Designing a minibinder against a Fusobacterium amidase

The target is N-acetylmuramoyl-L-alanine amidase from Fusobacterium, possibly a single domain of it. Its binding site consists mostly of loops, with some helix and strand residues.

Target sequence: MEKVALVVGHNERSKGAYSTVLNESEFDYYKEIATLINQMDESIDIYIRKPNTSYTREMSQVINSINLHTYKYVFELHFNNVTDSKVNGALCLAYHNSTKGLSIAKEFLERLCKEYNLKNKGIVKIKSSNERGGFGICKTNCPYVLIEPFFGNNMEANKFVDKEKFANFLLKFIQEV

Starting 64-residue binder: SPFSGMTAEERFAEFERLLEDNDELRDEFEEKFGNADPDDEDVQIRMSLDVERLEDIYDDRQAQ

Predicted structure:
């Protein structure tokens, strides 16, 4: 059976955005989510960029490791953050010509938005490695979807404080899709 | 990365400082968003995605 992998979007050197609603950085939040998922199902591979001098050096190592496998798909885990605290919704980024990646992203958004009562902002189609998320999306050998389930500065982020609940949602999705 | 662990407001302030110091990035940003409606939600989302991209580019440049 083909395996699924998760990429934590940031690392200890560069932790990503800080959510004043969650009171956590992207990295600290998703490191815990990924840890919970791996404890519940060890067949799900977890990738965290090993700290190095730059993003490209770190991410190239992750991509090379992913490409040694034939994953069913990969999720890269993020949340958005904008100054306007009223901006909300869930979105995904995926390669513009990936039929499987676009299908997985669509299904993820449909289930997530139903479960959490969120606005579905849809899929941002990525064409090149120099766009947001483009390194993983364009350079891996498998369907690759970057998820942005909420905005960290928006009050809906409170729906994701229960990490065990969100980890279980993700695991159920991975087991069924 | 100077953006690591910053709130939305802190990231935007740091991004503005980056643009003040880099004419090429400032011109690119103005080309993309200079005529865009800042109250449009889709514009705000596109800008946030571009800020994330520029943070990675900036991080790579600082390592050189």
């Amino acid at each position: 059976m083909e395996k699924v992998a998760l990429v934590v979007g940031h690392n200890e050197r560069s932790k990503g955005a800080y959510s004043t609603v969650l009171n956590e950085s992207e990295f600290d939040y998703y490191k815990e989510i990924a840890t919970l998922i791996n404890q519940m199902d060890e067949s799900i591979d977890i990738y965290i960029r090993k700290p190095n001098t730059s993003y490209t050096r770190e991410m190239s190592q992750v991509i090379n490791s992913i490409n040694l496998h034939t994953y069913k798909y990969v999720f890269e885990l993020h949340f958005n953050n904008v100054t306007d605290s009223k901006v909300n919704g869930a979105l995904c980024l995926a390669y513009h010509n990936s039929t499987k990646g676009l299908s997985i992203a669509k299904e993820f958004l449909e289930r997530l938005c139903k479960e959490y009562n969120l606005k579905n902002k849809g899929i941002v189609k990525i064409k090149s490695s120099n766009e947001r998320g483009g390194f993983g999306i364009c350079k891996t050998n498998c369907p690759y979807v970057l998820i942005e389930p909420f905005f960290g500065n928006n009050m809906e982020a409170n729906k994701f404080v229960d990490k065990e609940k969100f980890a279980n949602f993700l695991l159920k999705f991975i087991q069924e899709v | 990365s100077p953006f690591s662990g910053m709130t939305a407001e802190e990231r935007f302030a740091e991004f503005e400082r980056l643009l003040e110091d880099n004419d090429e990035l400032r011109d690119e940003f103005e080309e993309k968003f200079g005529n865009a409606d800042p109250d449009d939600e889709d514009v705000q989302i596109r800008m946030s995605l571009d800020v994330e991209r520029l943070e990675d580019i900036y991080d790579d440049r600082q390592a050189q």

Every structure and binding effect here is computed, not measured. Each variant is built on, and compared with, the current lead, initially the starting binder.

Variant 1. In binder helix 1, Arg11 rests against target Ala17. Is p.Arg11Glu predicted to make a poorer binder? Result: No, a far better one, which becomes the current lead. Glu11 only grazes target Asn81, and binder Gln44 loses target Asp84. Binder Glu52 no longer sits near the like-charged target Glu26, which may help, but the contacts hardly explain so large a gain.

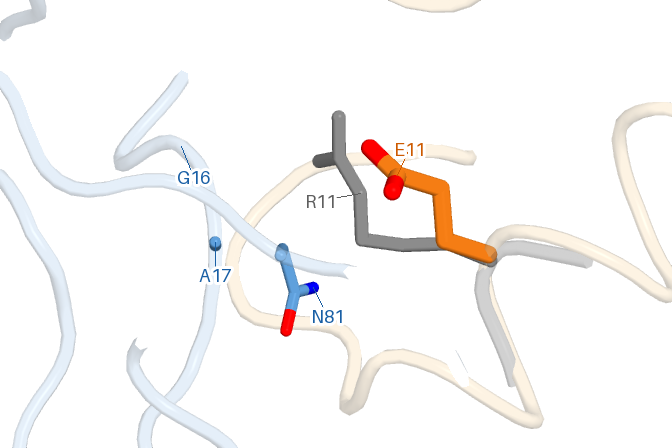
The p.Arg11Glu swap near target Gly16, Ala17 and Asn81, with the old side chain gray, the new orange and target residues blue. In every panel, a dashed line is a polar contact in that particular model; only those that persist from model to model count as bonds in the text.

Variant 2. In binder helix 3, Glu41 touches target Val87, hydrogen-bonds to Asn88's backbone and forms salt bridges with Lys119 and Lys121. Binder Leu49 packs against target Val124 and Arg132. Are p.Glu41Pro and p.Leu49Lys bad news? Result: Yes, predicted binding suffers greatly, and no reliable pose emerges. Proline cannot form salt bridges, and lysine brings positive charge toward an arginine; either could be responsible.

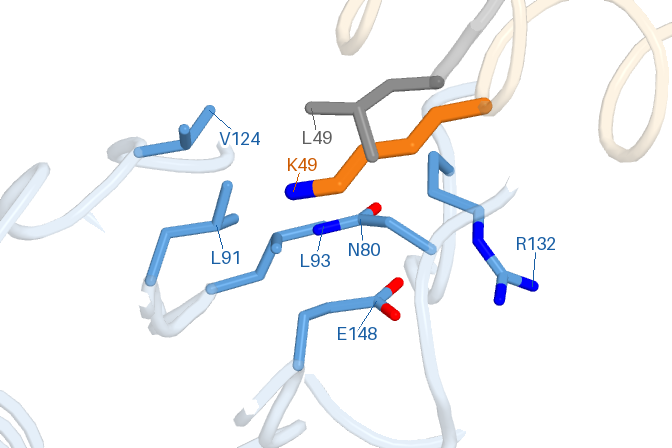
The p.Leu49Lys swap, overlaid on the earlier pose, near target Leu93, Val124 and Arg132.

Variant 3. Binder loop residue Phe3 brushes target Gly16, while Asp42 in helix 3 pairs with target Lys121. How does binding shift with p.Phe3Met and p.Asp42Thr? Result: Sharply downward in the prediction, leaving the pose uncertain. Losing the charge that partners Lys121 is a plausible cause, though neither swap is tested alone.

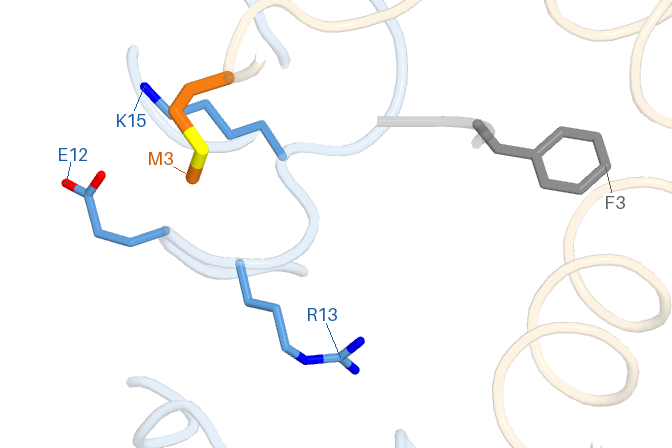
The p.Phe3Met swap, overlaid on the earlier pose, near target Glu12, Arg13 and Lys15.

Variant 4. Binder Glu52, in helix 3, lies against target Arg132. Is p.Glu52Asn enhancing, neutral or detrimental? Result: Roughly neutral for predicted affinity, so the current lead stays. Asn52 keeps the contact, and binder Gln44 regains its hydrogen bond to target Asp84. Negative charge seems unnecessary here.

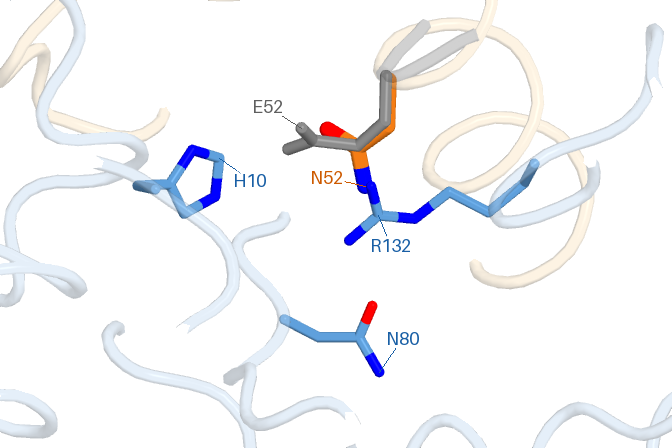
The p.Glu52Asn swap near target His10, Asn80 and Arg132.

Variant 5. Late in binder helix 3, Asp60 hydrogen-bonds to target Ser54, Thr56 and the backbone of Tyr55 and Thr56. Should p.Asp60Glu be prioritized? Result: No, predicted binding falls. Glu60 bonds only to Thr56, and binder Asp59 and Ala63 lose contacts, although binder Glu52 and Asp56 gain salt bridges to target Arg132. The extra methylene probably disturbs a network suited to aspartate's reach.

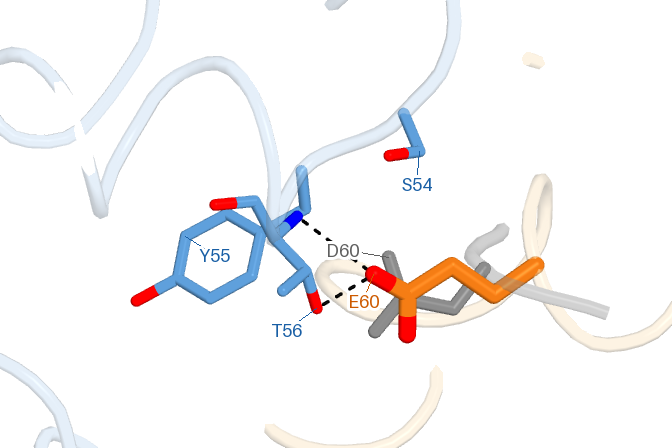
The p.Asp60Glu swap beside target Ser54, Tyr55 and Thr56.

Variant 6. Along binder helix 3, Glu41 pairs with target Lys119 and Lys121, Ile45 packs against target Val87, Lys121 and Phe151, and Asp59 engages target Arg13 and Tyr55's backbone. Do p.Glu41Leu, p.Ile45Met and p.Asp59Ile make a poorer binder? Result: Yes, far poorer as modelled, without a dependable pose. Hydrophobic replacements for both acids forfeit their salt bridges, a likely cost, but the blame cannot be divided.

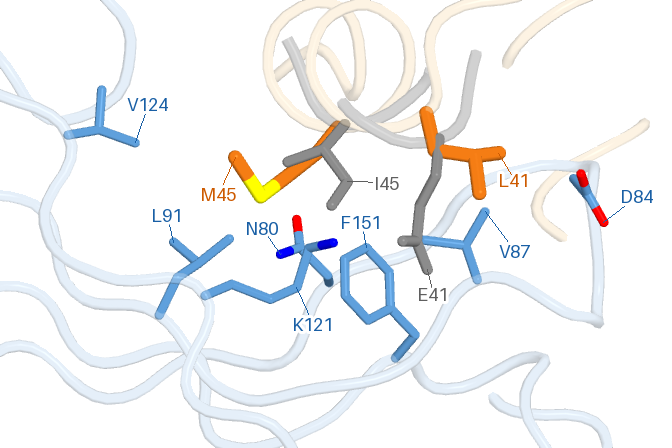
The p.Ile45Met and p.Glu41Leu swaps near target Val87, Lys121 and Phe151.

Variant 7. In binder helix 3, Val51 has no lasting target contact and Glu52 leans on target Arg132. Are p.Val51Gln and p.Glu52Gln bad news? Result: No, predicted binding rises, and this becomes the current lead. Gln52 adds a hydrogen bond to Arg132, Gln51 stays clear, and binder Gln44 re-engages target Asp84. Glutamine may reach where the shorter asparagine cannot, though Gln51 could also contribute.

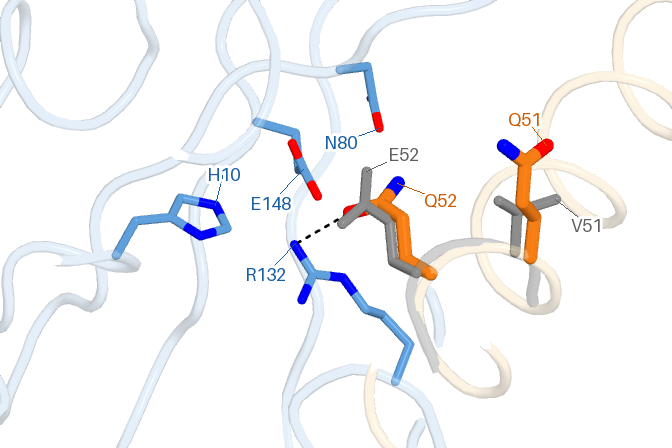
The p.Glu52Gln and p.Val51Gln swaps, with target Asn80, Arg132 and Glu148.

Variant 8. Binder loop residue Ser4 touches target Ser14 and hydrogen-bonds to Lys15's backbone. Binder Glu11 skims target Ala17, while Arg61 in helix 3 has no steady partner. How does binding shift with p.Ser4Asp, p.Glu11Arg and p.Arg61Glu? Result: Steeply downward, by prediction. Asp4 keeps the backbone bond, Arg11 makes only glancing contact and Glu61 nothing steady. Undoing variant 1's swap is a natural suspect, but the other two may share responsibility.

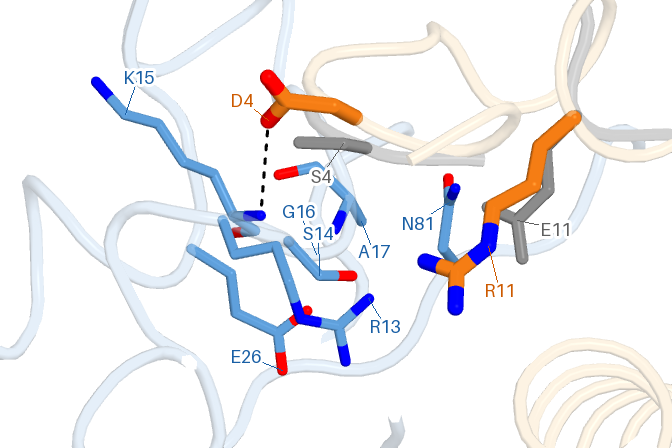
The p.Ser4Asp and p.Glu11Arg swaps near target Ser14, Lys15, Gly16 and Ala17.

Variant 9. Phe12 in binder helix 1 packs against target Thr83; binder Glu28 (helix 2) and Asp39 (a loop) make no consistent contact. Are p.Phe12Gln, p.Glu28Ala and p.Asp39Glu together enhancing, neutral or detrimental? Result: Enhancing for predicted affinity, and all three enter the current lead. Gln12 still meets Thr83, Ala28 stays clear, and Glu39 approaches the like-charged target Asp84. Binder Arg53 gains a hydrogen bond to target Asn130's backbone, which may help, but no single swap can be credited.

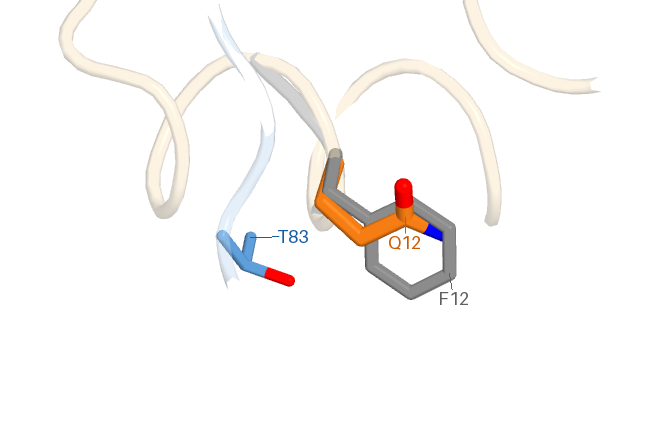
The p.Phe12Gln swap beside target Thr83.

Variant 10. Binder Phe3 grazes target Gly16, Asp60 bonds to target Ser54, Tyr55 and Thr56, and Ala63, ending helix 3, packs against target Thr53 and Ser54. Should p.Phe3Leu, p.Asp60Glu and p.Ala63Tyr be prioritized? Result: No, predicted binding falls heavily. Glu60 loses steady contact, Tyr63 moves to target Arg13, and the binder's opening loop rearranges, with Leu3 brushing target Glu12, Arg13 and Lys15. Glu60 is already unfavorable alone, and bulky tyrosine may compound the problem.

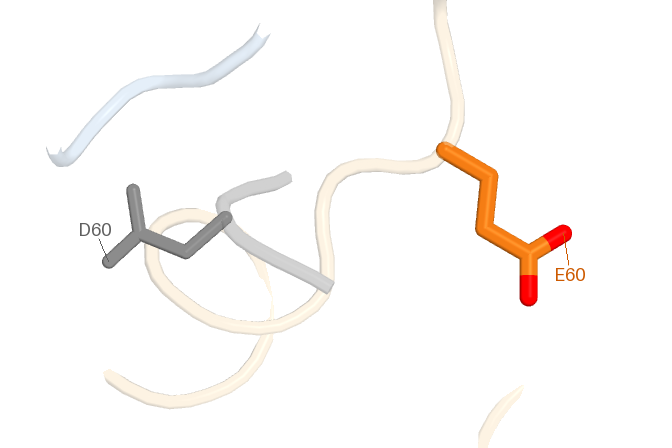
The p.Asp60Glu swap, with the old binder overlaid on the new pose and no target residue near enough to draw.

Variant 11. Binder Ser4 contacts target Ser14 and Lys15, while Asp59 holds target Arg13 and Tyr55's backbone. Do p.Ser4Asp and p.Asp59Glu make a poorer binder? Result: Yes, predicted binding is weaker. Glu59 keeps both interactions and adds target Ser54. Asp4 ends up near target Asp28, and the opening loop's backbone pairing shifts. Charge repulsion may contribute, though the swaps are not separated.

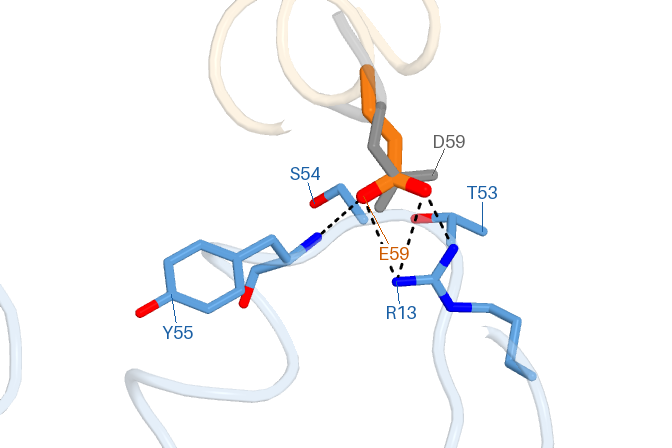
The p.Asp59Glu swap near target Arg13, Ser54 and Tyr55.

Variant 12. Asp27, in binder helix 2, has no stable target contact. Is p.Asp27Ala bad news? Result: No, it is about neutral for predicted binding, and is not kept. Ala27 is equally uninvolved, which probably explains the tolerance.

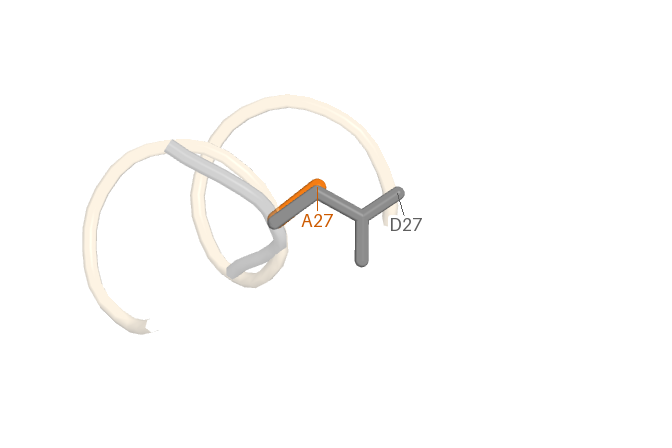
The p.Asp27Ala swap, with no target residue near enough to draw.

Variant 13. In binder helix 3, Gln44 hydrogen-bonds to target Asp84, and Leu49 sits against target Val124 and Arg132. How does binding shift with p.Gln44Arg and p.Leu49Tyr? Result: Far downward, as computed. Yet Arg44 forms a salt bridge with Asp84, and Tyr49 touches target Leu93 and hydrogen-bonds to Asn80 and Glu148, while leaving Val124. These contacts do not explain the drop; burying polar groups may cost more than the bonds repay.

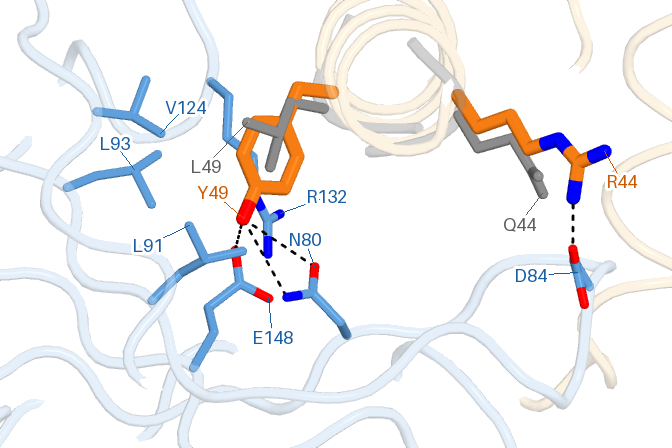
The p.Leu49Tyr and p.Gln44Arg swaps near target Asn80, Asp84, Val124 and Glu148.

Variant 14. Binder Leu54, in helix 3, makes no regular target contact. Is p.Leu54Val enhancing, neutral or detrimental? Result: Essentially neutral in the prediction, and the current lead stands. Val54 also stays off the target, and binder Asp60's lost hydrogen bond to target Ser54 appears affordable.

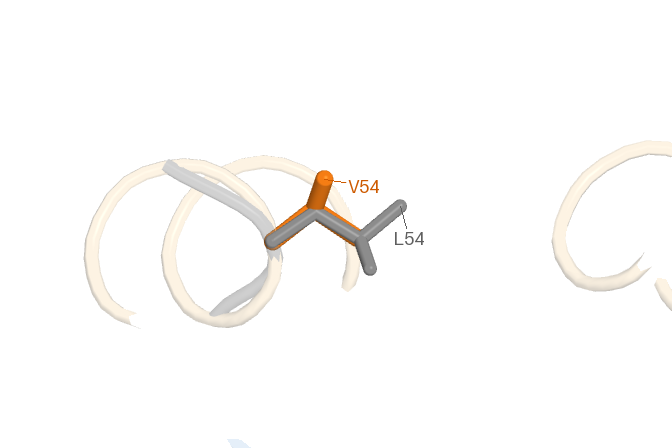
The p.Leu54Val swap, with no target residue within drawing range.

Variant 15. Binder Ser4 contacts target Ser14 and Lys15, while Glu9 in helix 1 skims target Thr83 and Asn153. Should p.Ser4Gly and p.Glu9Asp be prioritized? Result: There is no particular reason to; predicted binding is about unchanged, and neither is kept. Gly4 lightly touches target Ser14, Lys15 and Gly16, and Asp9 brushes Thr83. Serine's side chain seems dispensable.

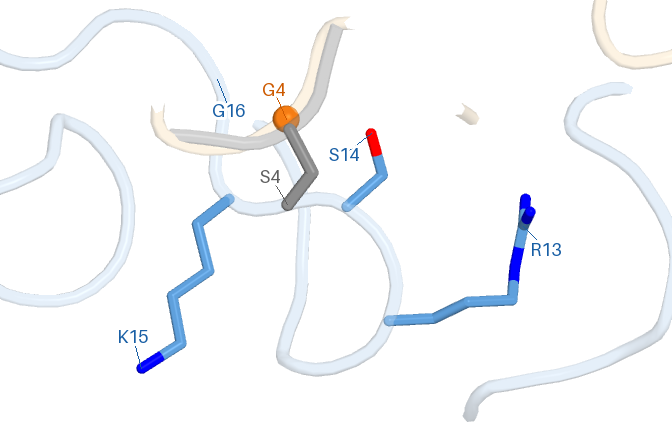
The p.Ser4Gly swap near target Ser14, Lys15 and Gly16.

Variant 16. Binder Leu49 packs against target Val124 and Arg132, and Asp59 engages target Arg13 and Tyr55. Do p.Leu49Asn and p.Asp59Tyr make a poorer binder? Result: Yes, much poorer by prediction. Asn49 keeps only Arg132, Tyr59 finds no steady partner, and binder Asp42 loses its salt bridge to target Lys121. Lost hydrophobic packing and charge pairing could both matter.

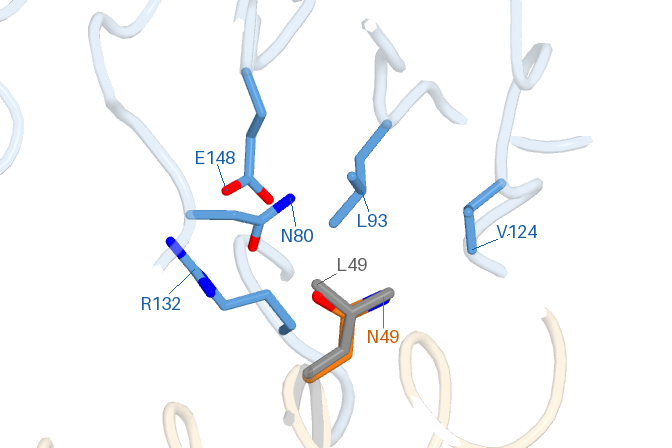
The p.Leu49Asn swap near target Leu93, Val124 and Arg132.

Variant 17. In binder helix 3, Arg53 lies along target Asn130 and Glu131, bonding to Asn130's backbone. Binder Asp56 touches target Tyr55, and Ala63 touches target Thr53 and Ser54. Are p.Arg53Gln, p.Asp56Glu and p.Ala63Thr bad news? Result: Yes, predicted binding suffers. Glu56 gains bonds to target His10 and Arg49, but Gln53 lacks the backbone bond, Thr63 disengages, and binder Asp59 loses its bond to Tyr55. These losses probably outweigh the gains.

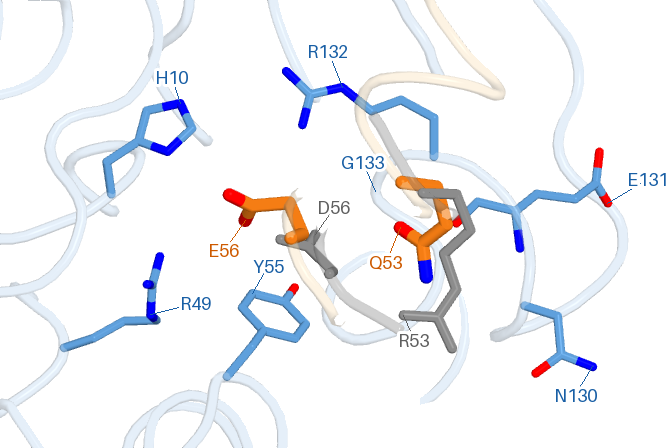
The p.Arg53Gln and p.Asp56Glu swaps near target His10, Arg49, Tyr55 and Asn130.

The best design overall is variant 9, predicted to bind far better than the start, with a confidently modelled interface. It carries p.Arg11Glu, p.Phe12Gln, p.Glu28Ala, p.Asp39Glu, p.Val51Gln and p.Glu52Gln.

Final sequence: SPFSGMTAEEEQAEFERLLEDNDELRDAFEEKFGNADPEDEDVQIRMSLDQQRLEDIYDDRQAQ

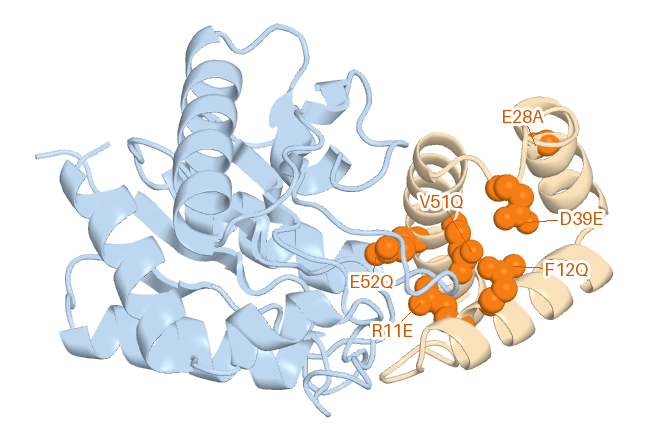
The final complex, with the target pale blue, the binder pale orange and side chains differing from the start as orange spheres.

What does this target want? The predictions favor binder helix 3 carrying most of the interface. That means acids at binder positions 41, 42 and 59 facing target Lys119, Lys121 and Arg13, and aliphatic side chains at 45 and 49 against target Val87, Phe151 and Val124. They also favor binder Gln52 beside target Arg132, Arg53 at target Asn130, and the short Asp60 and small Ala63 along target Thr53 to Thr56. At the other end, binder Gly5 and Met6 pair through their backbones with target Gly16 and Tyr18, Ala8 nestles against target Asn81 to Thr83, and position 11 does better with glutamate than arginine.

The predictions argue against lengthening binder Asp60. Less certainly, because those swaps come in groups, they discourage removing the paired acids, placing aspartate at position 4, or putting polar or charged side chains at 49. Extra contacts alone do not ensure better predicted binding.